# Nanobody edits against an IPExxxVDY family protein

Target, an IPExxxVDY family protein from Cytophagia: MIKNDFNDVYDINYDLFGIVSNIKEYKLAWILNKIFSIDLIKFDDLIITKYNQKTFQVSNYFYETDEFIIRVLKNRLLNRENDNNEKFLINKLSKFDYLFQVYNYSNDFNKRDIINKLNTESSIQFANFVDINLIKEKDLLLL

Starting nanobody, numbered sequentially along the chain: QVQLQESGGGLVQPGGSLRLSCAASGTDISKLPIGWYRQAPGKERELVASILGKRAINYAESVEGRFTISRDNVKNTLYLQMNSLKPEDTAMYYCRDARTNSWGQGTQVTVSS

Predicted structure:
Amino acid sequence: MIKNDFNDVYDINYDLFGIVSNIKEYKLAWILNKIFSIDLIKFDDLIITKYNQKTFQVSNYFYETDEFIIRVLKNRLLNRENDNNEKFLINKLSKFDYLFQVYNYSNDFNKRDIINKLNTESSIQFANFVDINLIKEKDLLLL
Amino acid sequence: QVQLQESGGGLVQPGGSLRLSCAASGTDISKLPIGWYRQAPGKERELVASILGKRAINYAESVEGRFTISRDNVKNTLYLQMNSLKPEDTAMYYCRDARTNSWGQGTQVTVSS
Repeated sequence: MIKNDFNDVYDINYDLFGIVSNIKEYKLAWILNKIFSIDLIKFDDLIITKYNQKTFQVSNYFYETDEFIIRVLKNRLLNRENDNNEKFLINKLSKFDYLFQVYNYSNDFNKRDIINKLNTESSIQFANFVDINLIKEKDLLLL
Repeated sequence: QVQLQESGGGLVQPGGSLRLSCAASGTDISKLPIGWYRQAPGKERELVASILGKRAINYAESVEGRFTISRDNVKNTLYLQMNSLKPEDTAMYYCRDARTNSWGQGTQVTVSS
């Protein structure tokens, strides 16, 4: 298989979706739990180190089964003490408020179905696939 | 208080193998996004391998197929099995707990050319 040159540093095995929504992360998690019949739970925040050595505290909603590992991350950073020059976890994805990361080990999961369900929700203004080649710091979402 | 202690580094010939260990205390590694980083002289620290949850495992392309990350939740220990070692794998290797941004002190791997 010929790999994309933009992703040749890491072998990416998750799908990423961007979500535009003005609601708080706990409300988004509740909605996602309802529409996908999952149980995202808030874990301790992650401390993420960006390329410039700055660190950011990022919310961490997590769900795991034998078939899925799902994580919701807030892309708009709320840590005011560290936000002087960094307003987003991933700057190239600044149109998205949240990132929905899915490791899918099932044969039954349909990416279009995810997008359709997300875009049917009244609290979600827009959701779409994210081209992972837009992520300069590819290791940010691997931990 | 979280503490991470790496071990298992050393000098090895190209093509050789090493197994690194990262013993954790003050935290439960089964609940962590945790991984191995390395830093070669004059280079930036880079993620080598990570494990998220039970089975979300990621590798740098430069080590894919040669390195295997694993953990023993009973011993609270993270492992990195390194096979087919190359001179470019020479680096200080660190384990990291992303929840607390805790790093071990590192263990040196040197692959002679």

All structures and changes in binding described here were computed, and none was checked by experiment.

## The CDR loops

The first variant combined Ala56→Arg in CDR2 with Arg99→Leu in CDR3, and probably lost much of its affinity. In the parent sequence, Ala56 lay against target Tyr103, and Arg99 formed a salt bridge with target Asp44. Leucine cannot pair with a carboxylate, and arginine needs far more room than alanine. The variant could not be placed reliably on the target, and either edit may have been responsible.

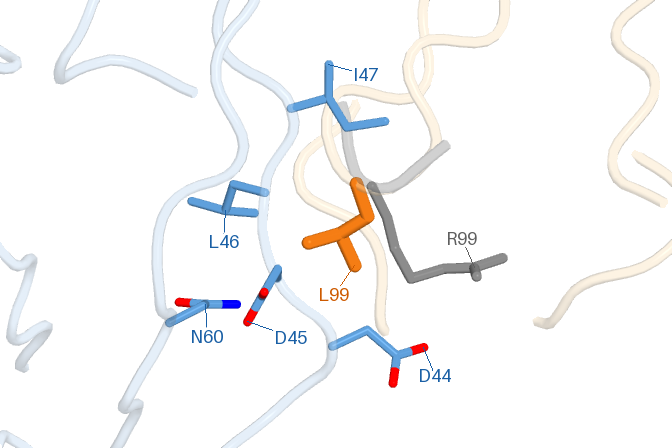
Arg99→Leu near target Asp44, Leu46 and Ile47, with the old side chain in gray, the new one in orange and target residues in blue. The close-ups each come from a single predicted structure, whose polar contacts are dashed; the text follows the consensus of the predictions, so the two can differ.

Pro33→Leu in CDR1, together with Tyr59→Arg in CDR2, was predicted to be strongly unfavorable for binding. Pro33 had rested on target Leu46 and Leu143, whereas Tyr59 only grazed target Tyr10 and Asp11. Leucine is also nonpolar, but it is larger than proline and lacks the ring that restrains the backbone. This may have disturbed the fit, although the two edits were not separated.

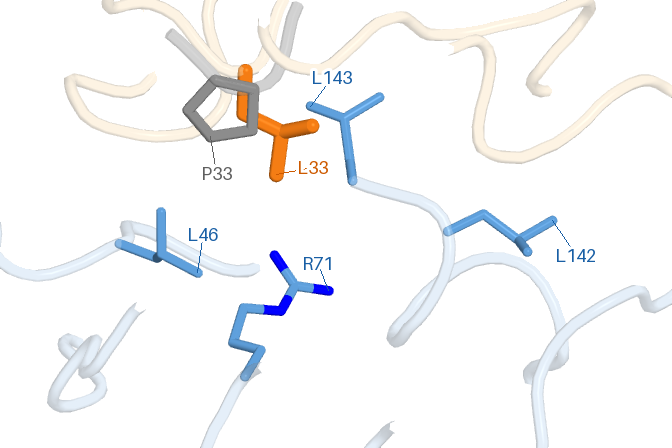
Pro33→Leu with target Leu46, Arg71, Leu142 and Leu143.

Applied to the parent sequence, the CDR2 pair Arg55→Ala and Ile57→Val sharply disfavored binding in the model. Arg55 had hydrogen-bonded to the backbone of target Asp66 and lain along target Tyr105, and alanine is too short to do either. The hydrogen bond from Ile57 to target Asn13 used the binder's main chain, which valine retains. Loss of the arginine was therefore the more plausible cause, though this remained unproven.

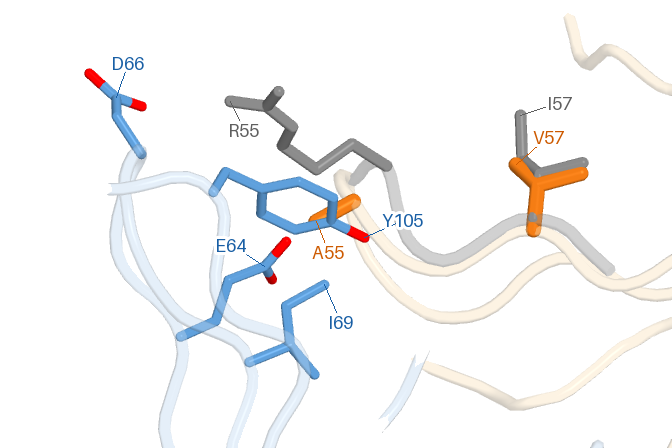
Arg55→Ala and Ile57→Val with target Glu64, Asp66, Ile69 and Tyr105.

Ala98→Gly in CDR3 probably brought a gain in affinity, and this variant became the parent sequence. Ala98 had formed a backbone-to-backbone hydrogen bond with target Ile47 and touched target Leu143. Glycine kept the bond and gave up the leucine contact, while nearby binder Arg96 acquired a hydrogen bond to target Thr49. Removing the methyl group may have let the loop settle more closely along this target strand.

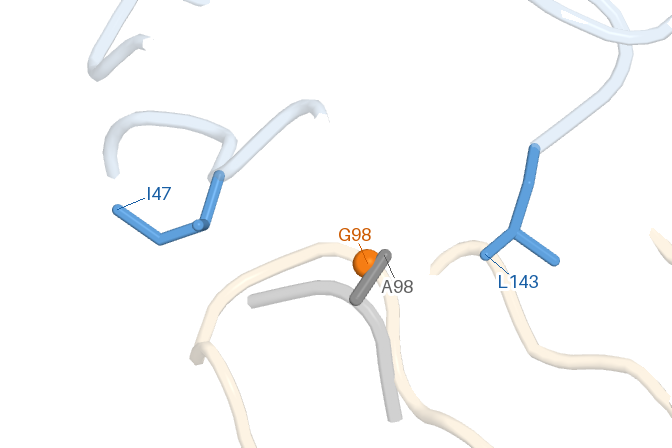
Ala98→Gly with target Ile47 and Leu143.

## CDR2 and the acidic contacts

Ala56→Trp with Asn58→Met, both in CDR2, was expected to be highly unfavorable for binding. Both original residues had met target Tyr103, the alanine by packing and the asparagine through a hydrogen bond, and Asn58 also touched target Leu142. Methionine is a poor hydrogen-bonding partner, and tryptophan could have crowded the tyrosine. No dependable model of the complex emerged to distinguish these explanations.

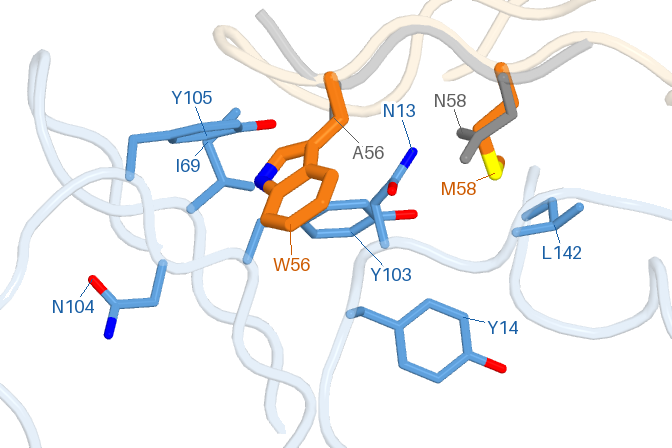
Ala56→Trp and Asn58→Met with target Asn13, Tyr103, Tyr105 and Leu142.

On its own, Leu52→Ile in CDR2 heavily disfavored predicted binding. In the parent sequence, Leu52 nestled among target Phe62, Ile69, Arg71 and Tyr103. Isoleucine has the same size and hydrophobicity but branches closer to the backbone, so it may have fitted this group less well with the neighboring binder residues unchanged. Its own contacts could not be established, leaving the size of the loss unexplained.

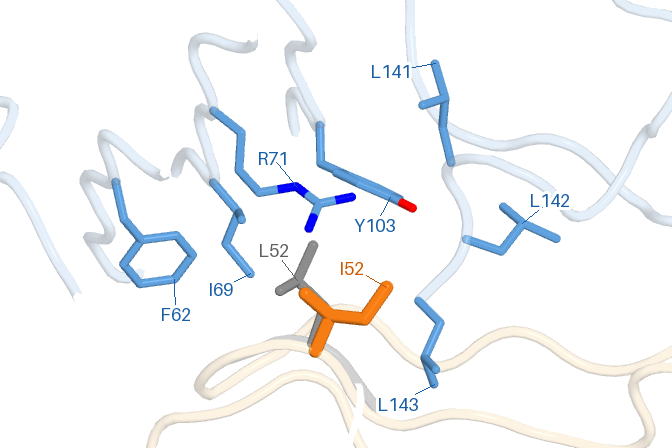
Leu52→Ile with target Phe62, Ile69, Arg71 and Tyr103.

The variant carrying Tyr59→Asp in CDR2 and Arg99→His in CDR3 probably suffered a large loss in affinity. Histidine is shorter than arginine and mostly uncharged at neutral pH, making it a poor substitute in the salt bridge to target Asp44. Aspartate, meanwhile, placed a negative charge where Tyr59 had skirted target Asp11. Both edits seemed ill suited to these acidic surroundings, but their shares of the loss were unknown.

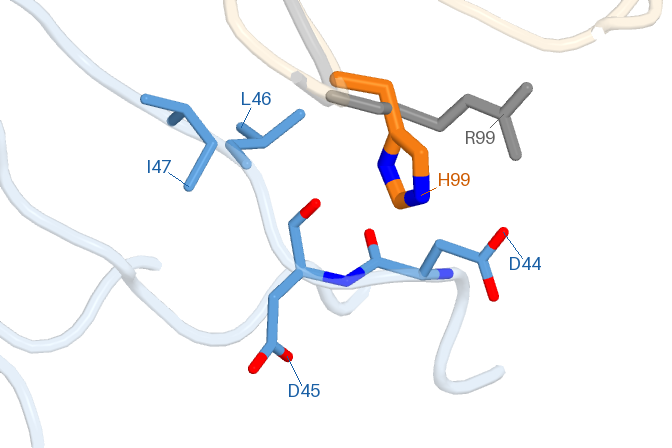
Arg99→His with target Asp44, Asp45, Leu46 and Ile47.

Lys54→Arg in CDR2 was computed to be markedly unfavorable for binding. Lys54 had lain against target Glu64 and hydrogen-bonded to it through the binder backbone. Arginine preserves both that backbone and the positive charge, so the contacts offered no clear explanation. Its broader guanidinium group may simply have been harder to accommodate.

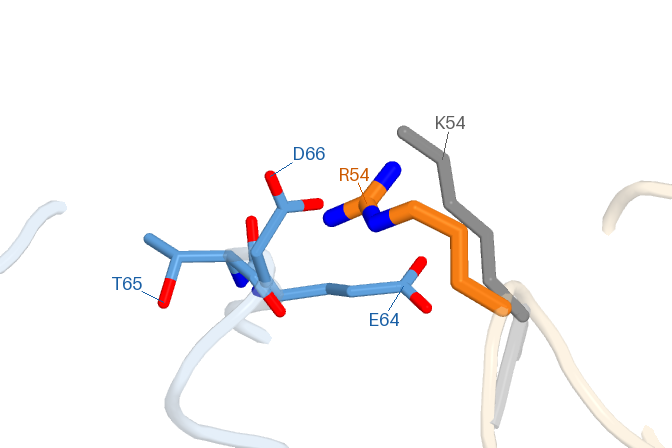
Lys54→Arg with target Glu64, Thr65 and Asp66.

Introduced together into CDR2, Arg55→His and Asn58→Lys greatly disfavored binding in the prediction. Histidine probably lacked the reach with which Arg55 met the backbone of target Asp66. Lysine put a long, charged chain where Asn58 had bonded to target Tyr103 beside the nonpolar target Leu142. Two hydrogen bonds were thus at risk, and the result could not be assigned to either edit.

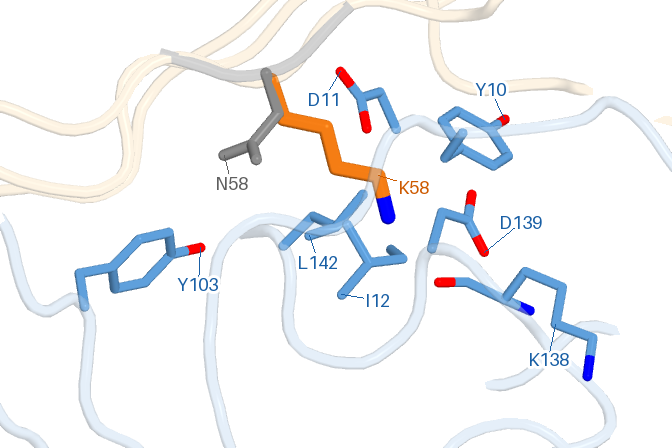
Asn58→Lys with target Tyr10, Asp11, Tyr103, Asp139 and Leu142.

## The Ile47 strand and the target's C-terminal leucines

Asn101→Asp in CDR3 probably caused a steep fall in affinity. Asn101 had leaned on target Ile47. Aspartate has nearly the same shape, but its charge is costly to shield from water beside a hydrocarbon side chain, and it cannot donate a hydrogen bond as the amide can. Either difference might have mattered, since no trustworthy binding geometry was found.

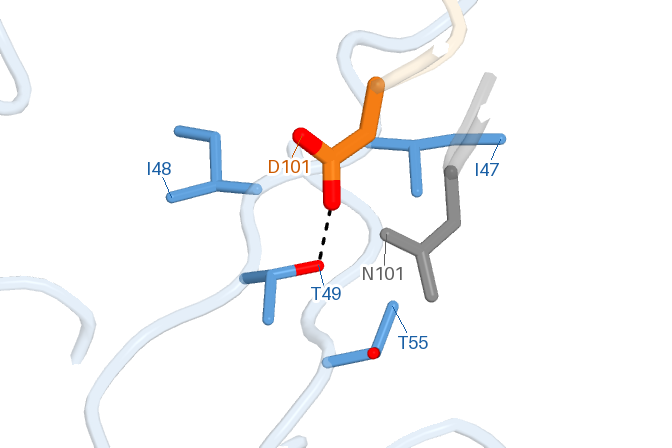
Asn101→Asp with target Ile47, Ile48, Thr49 and Thr55.

Gly98→Trp in CDR3 was modelled as very unfavorable for binding. Gly98 had engaged the target only through its backbone bond with Ile47. A bulky indole probably could not fit while the two main chains stayed that close. Together with the earlier gain on removing the alanine methyl group, this suggested that the site had little space for any side chain.

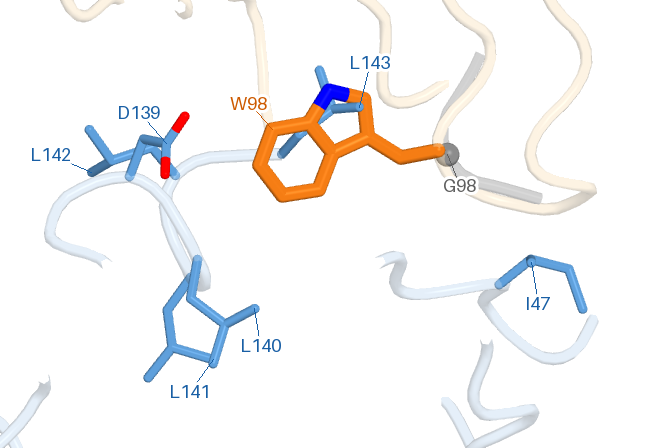
Gly98→Trp with target Ile47, Asp139, Leu142 and Leu143.

Applied to the parent sequence, Leu52→Ile with Asn58→His in CDR2 strongly favored predicted binding, and both edits were carried forward. His58 kept the hydrogen bond to target Tyr103 and the contact with target Leu142 that asparagine had made. It also packed against the tyrosine and added a hydrogen bond to the Leu142 backbone, a dual role that suits a flat ring with two nitrogens. Ile52 stayed on target Arg71 but exchanged Phe62, Ile69 and Tyr103 for the target's terminal Leu142 and Leu143.

Because Leu52→Ile alone had fared poorly, His58 made the difference when isoleucine was present, perhaps by taking over the packing on Tyr103. Histidine was never tested beside Leu52, so whether the isoleucine helped or was merely tolerated remained open.

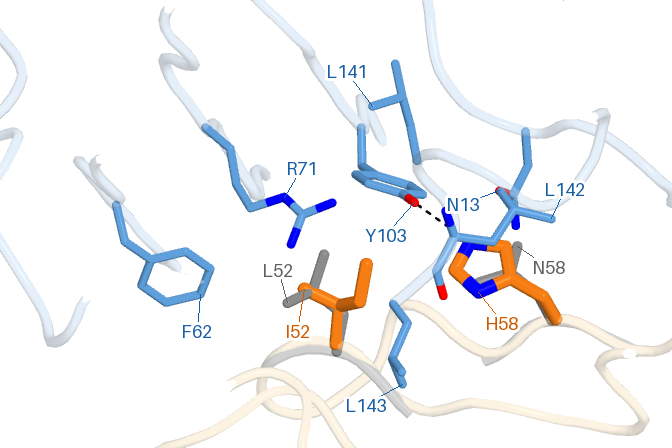
Leu52→Ile and Asn58→His with target Arg71, Tyr103, Leu142 and Leu143.

Arg96→Trp in CDR3 probably cost a great deal of affinity. Arg96 had hydrogen-bonded to target Thr49 and to the backbone of target Ile47, while also touching target Leu143. Tryptophan offers nonpolar surface, but its rigid ring and single donor were unlikely to replace a flexible side chain serving two polar partners.

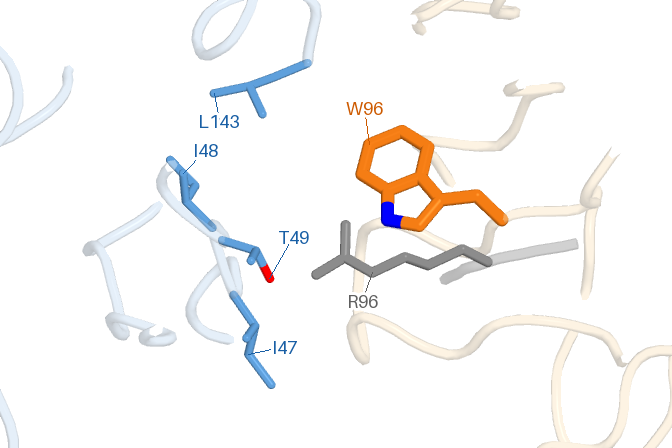
Arg96→Trp with target Ile47, Ile48, Thr49 and Leu143.

Gly53→Asn in CDR2 was predicted to be severely unfavorable for binding. Gly53 had only brushed target Phe62, Glu64 and Ile69, so lost contacts did not account for the result. The added side chain may have crowded those residues, or the loop may have needed the backbone freedom of glycine.

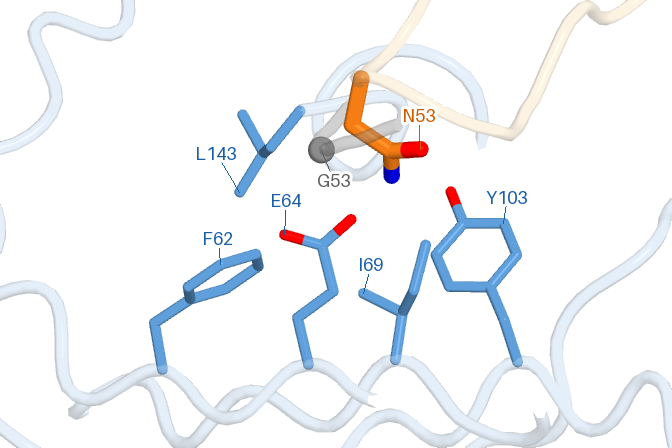
Gly53→Asn with target Phe62, Glu64 and Ile69.

Gly35→Ser in CDR1, paired with Asn101→Thr in CDR3, substantially disfavored computed binding. Gly35 had lain at the edge of contact with target Leu143, where serine would add a polar group beside a nonpolar side chain. Asn101 had rested on target Ile47 and Thr55, and the branched threonine may have fitted there differently. The edits were not separated, although neither replacement tried for Asn101 had appeared in an improved variant.

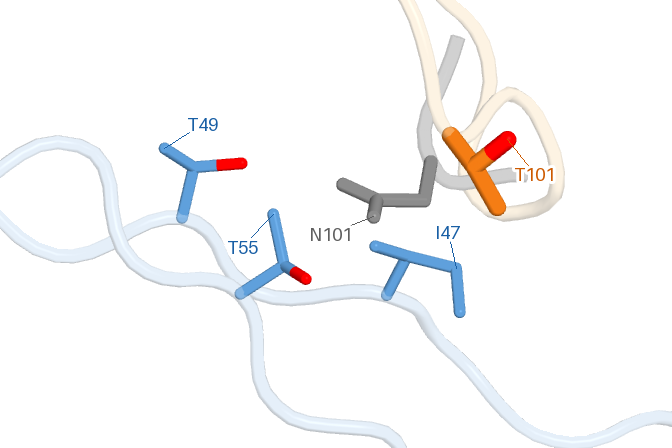
Asn101→Thr with target Ile47, Thr49 and Thr55.

## The whole interface

The best design carried Leu52→Ile, Asn58→His and Ala98→Gly. Its interface was modelled with confidence, and it was predicted to bind far better than the starting nanobody.

Final sequence: QVQLQESGGGLVQPGGSLRLSCAASGTDISKLPIGWYRQAPGKERELVASIIGKRAIHYAESVEGRFTISRDNVKNTLYLQMNSLKPEDTAMYYCRDGRTNSWGQGTQVTVSS

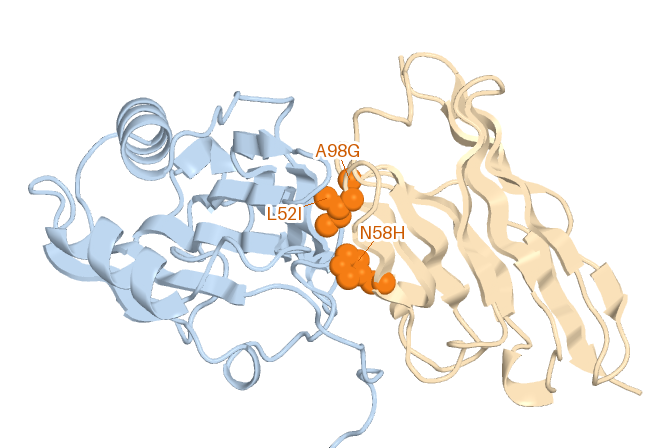
The final complex, with the target in pale blue, the binder in pale orange and the side chains that differ from the start as orange spheres.

The predictions favored a binder that enclosed the target's Leu142 and Leu143, using Pro33, Ile52 and His58 along with framework Tyr37, Leu47 and Ser50. Position 58 did best with a compact polar ring that both packed on and hydrogen-bonded to target Tyr103, and isoleucine at 52 was favored only in its company. Along the target's Ile47 strand, the preferred arrangement was glycine at 98 for close backbone pairing, arginine at 96 for hydrogen bonds and neutral asparagine at 101.

Around this core, binder Lys54, Arg55 and Arg99 met target Glu64, the Asp66 backbone and Asp44, respectively, although the case for keeping these two arginines came only from paired edits. The framework also contacted target Asp8, Val9 and Tyr10. There, binder Glu46 and Glu64 remained close to the like charges of target Asp8 and Asp11, and no variant tested relieving them.

The predictions argued against added bulk at binder positions 53 and 98, an aromatic ring in place of Arg96 and a negative charge at 101. They also warned against assuming that a conservative edit was harmless, since even lysine to arginine at 54 was strongly disfavored.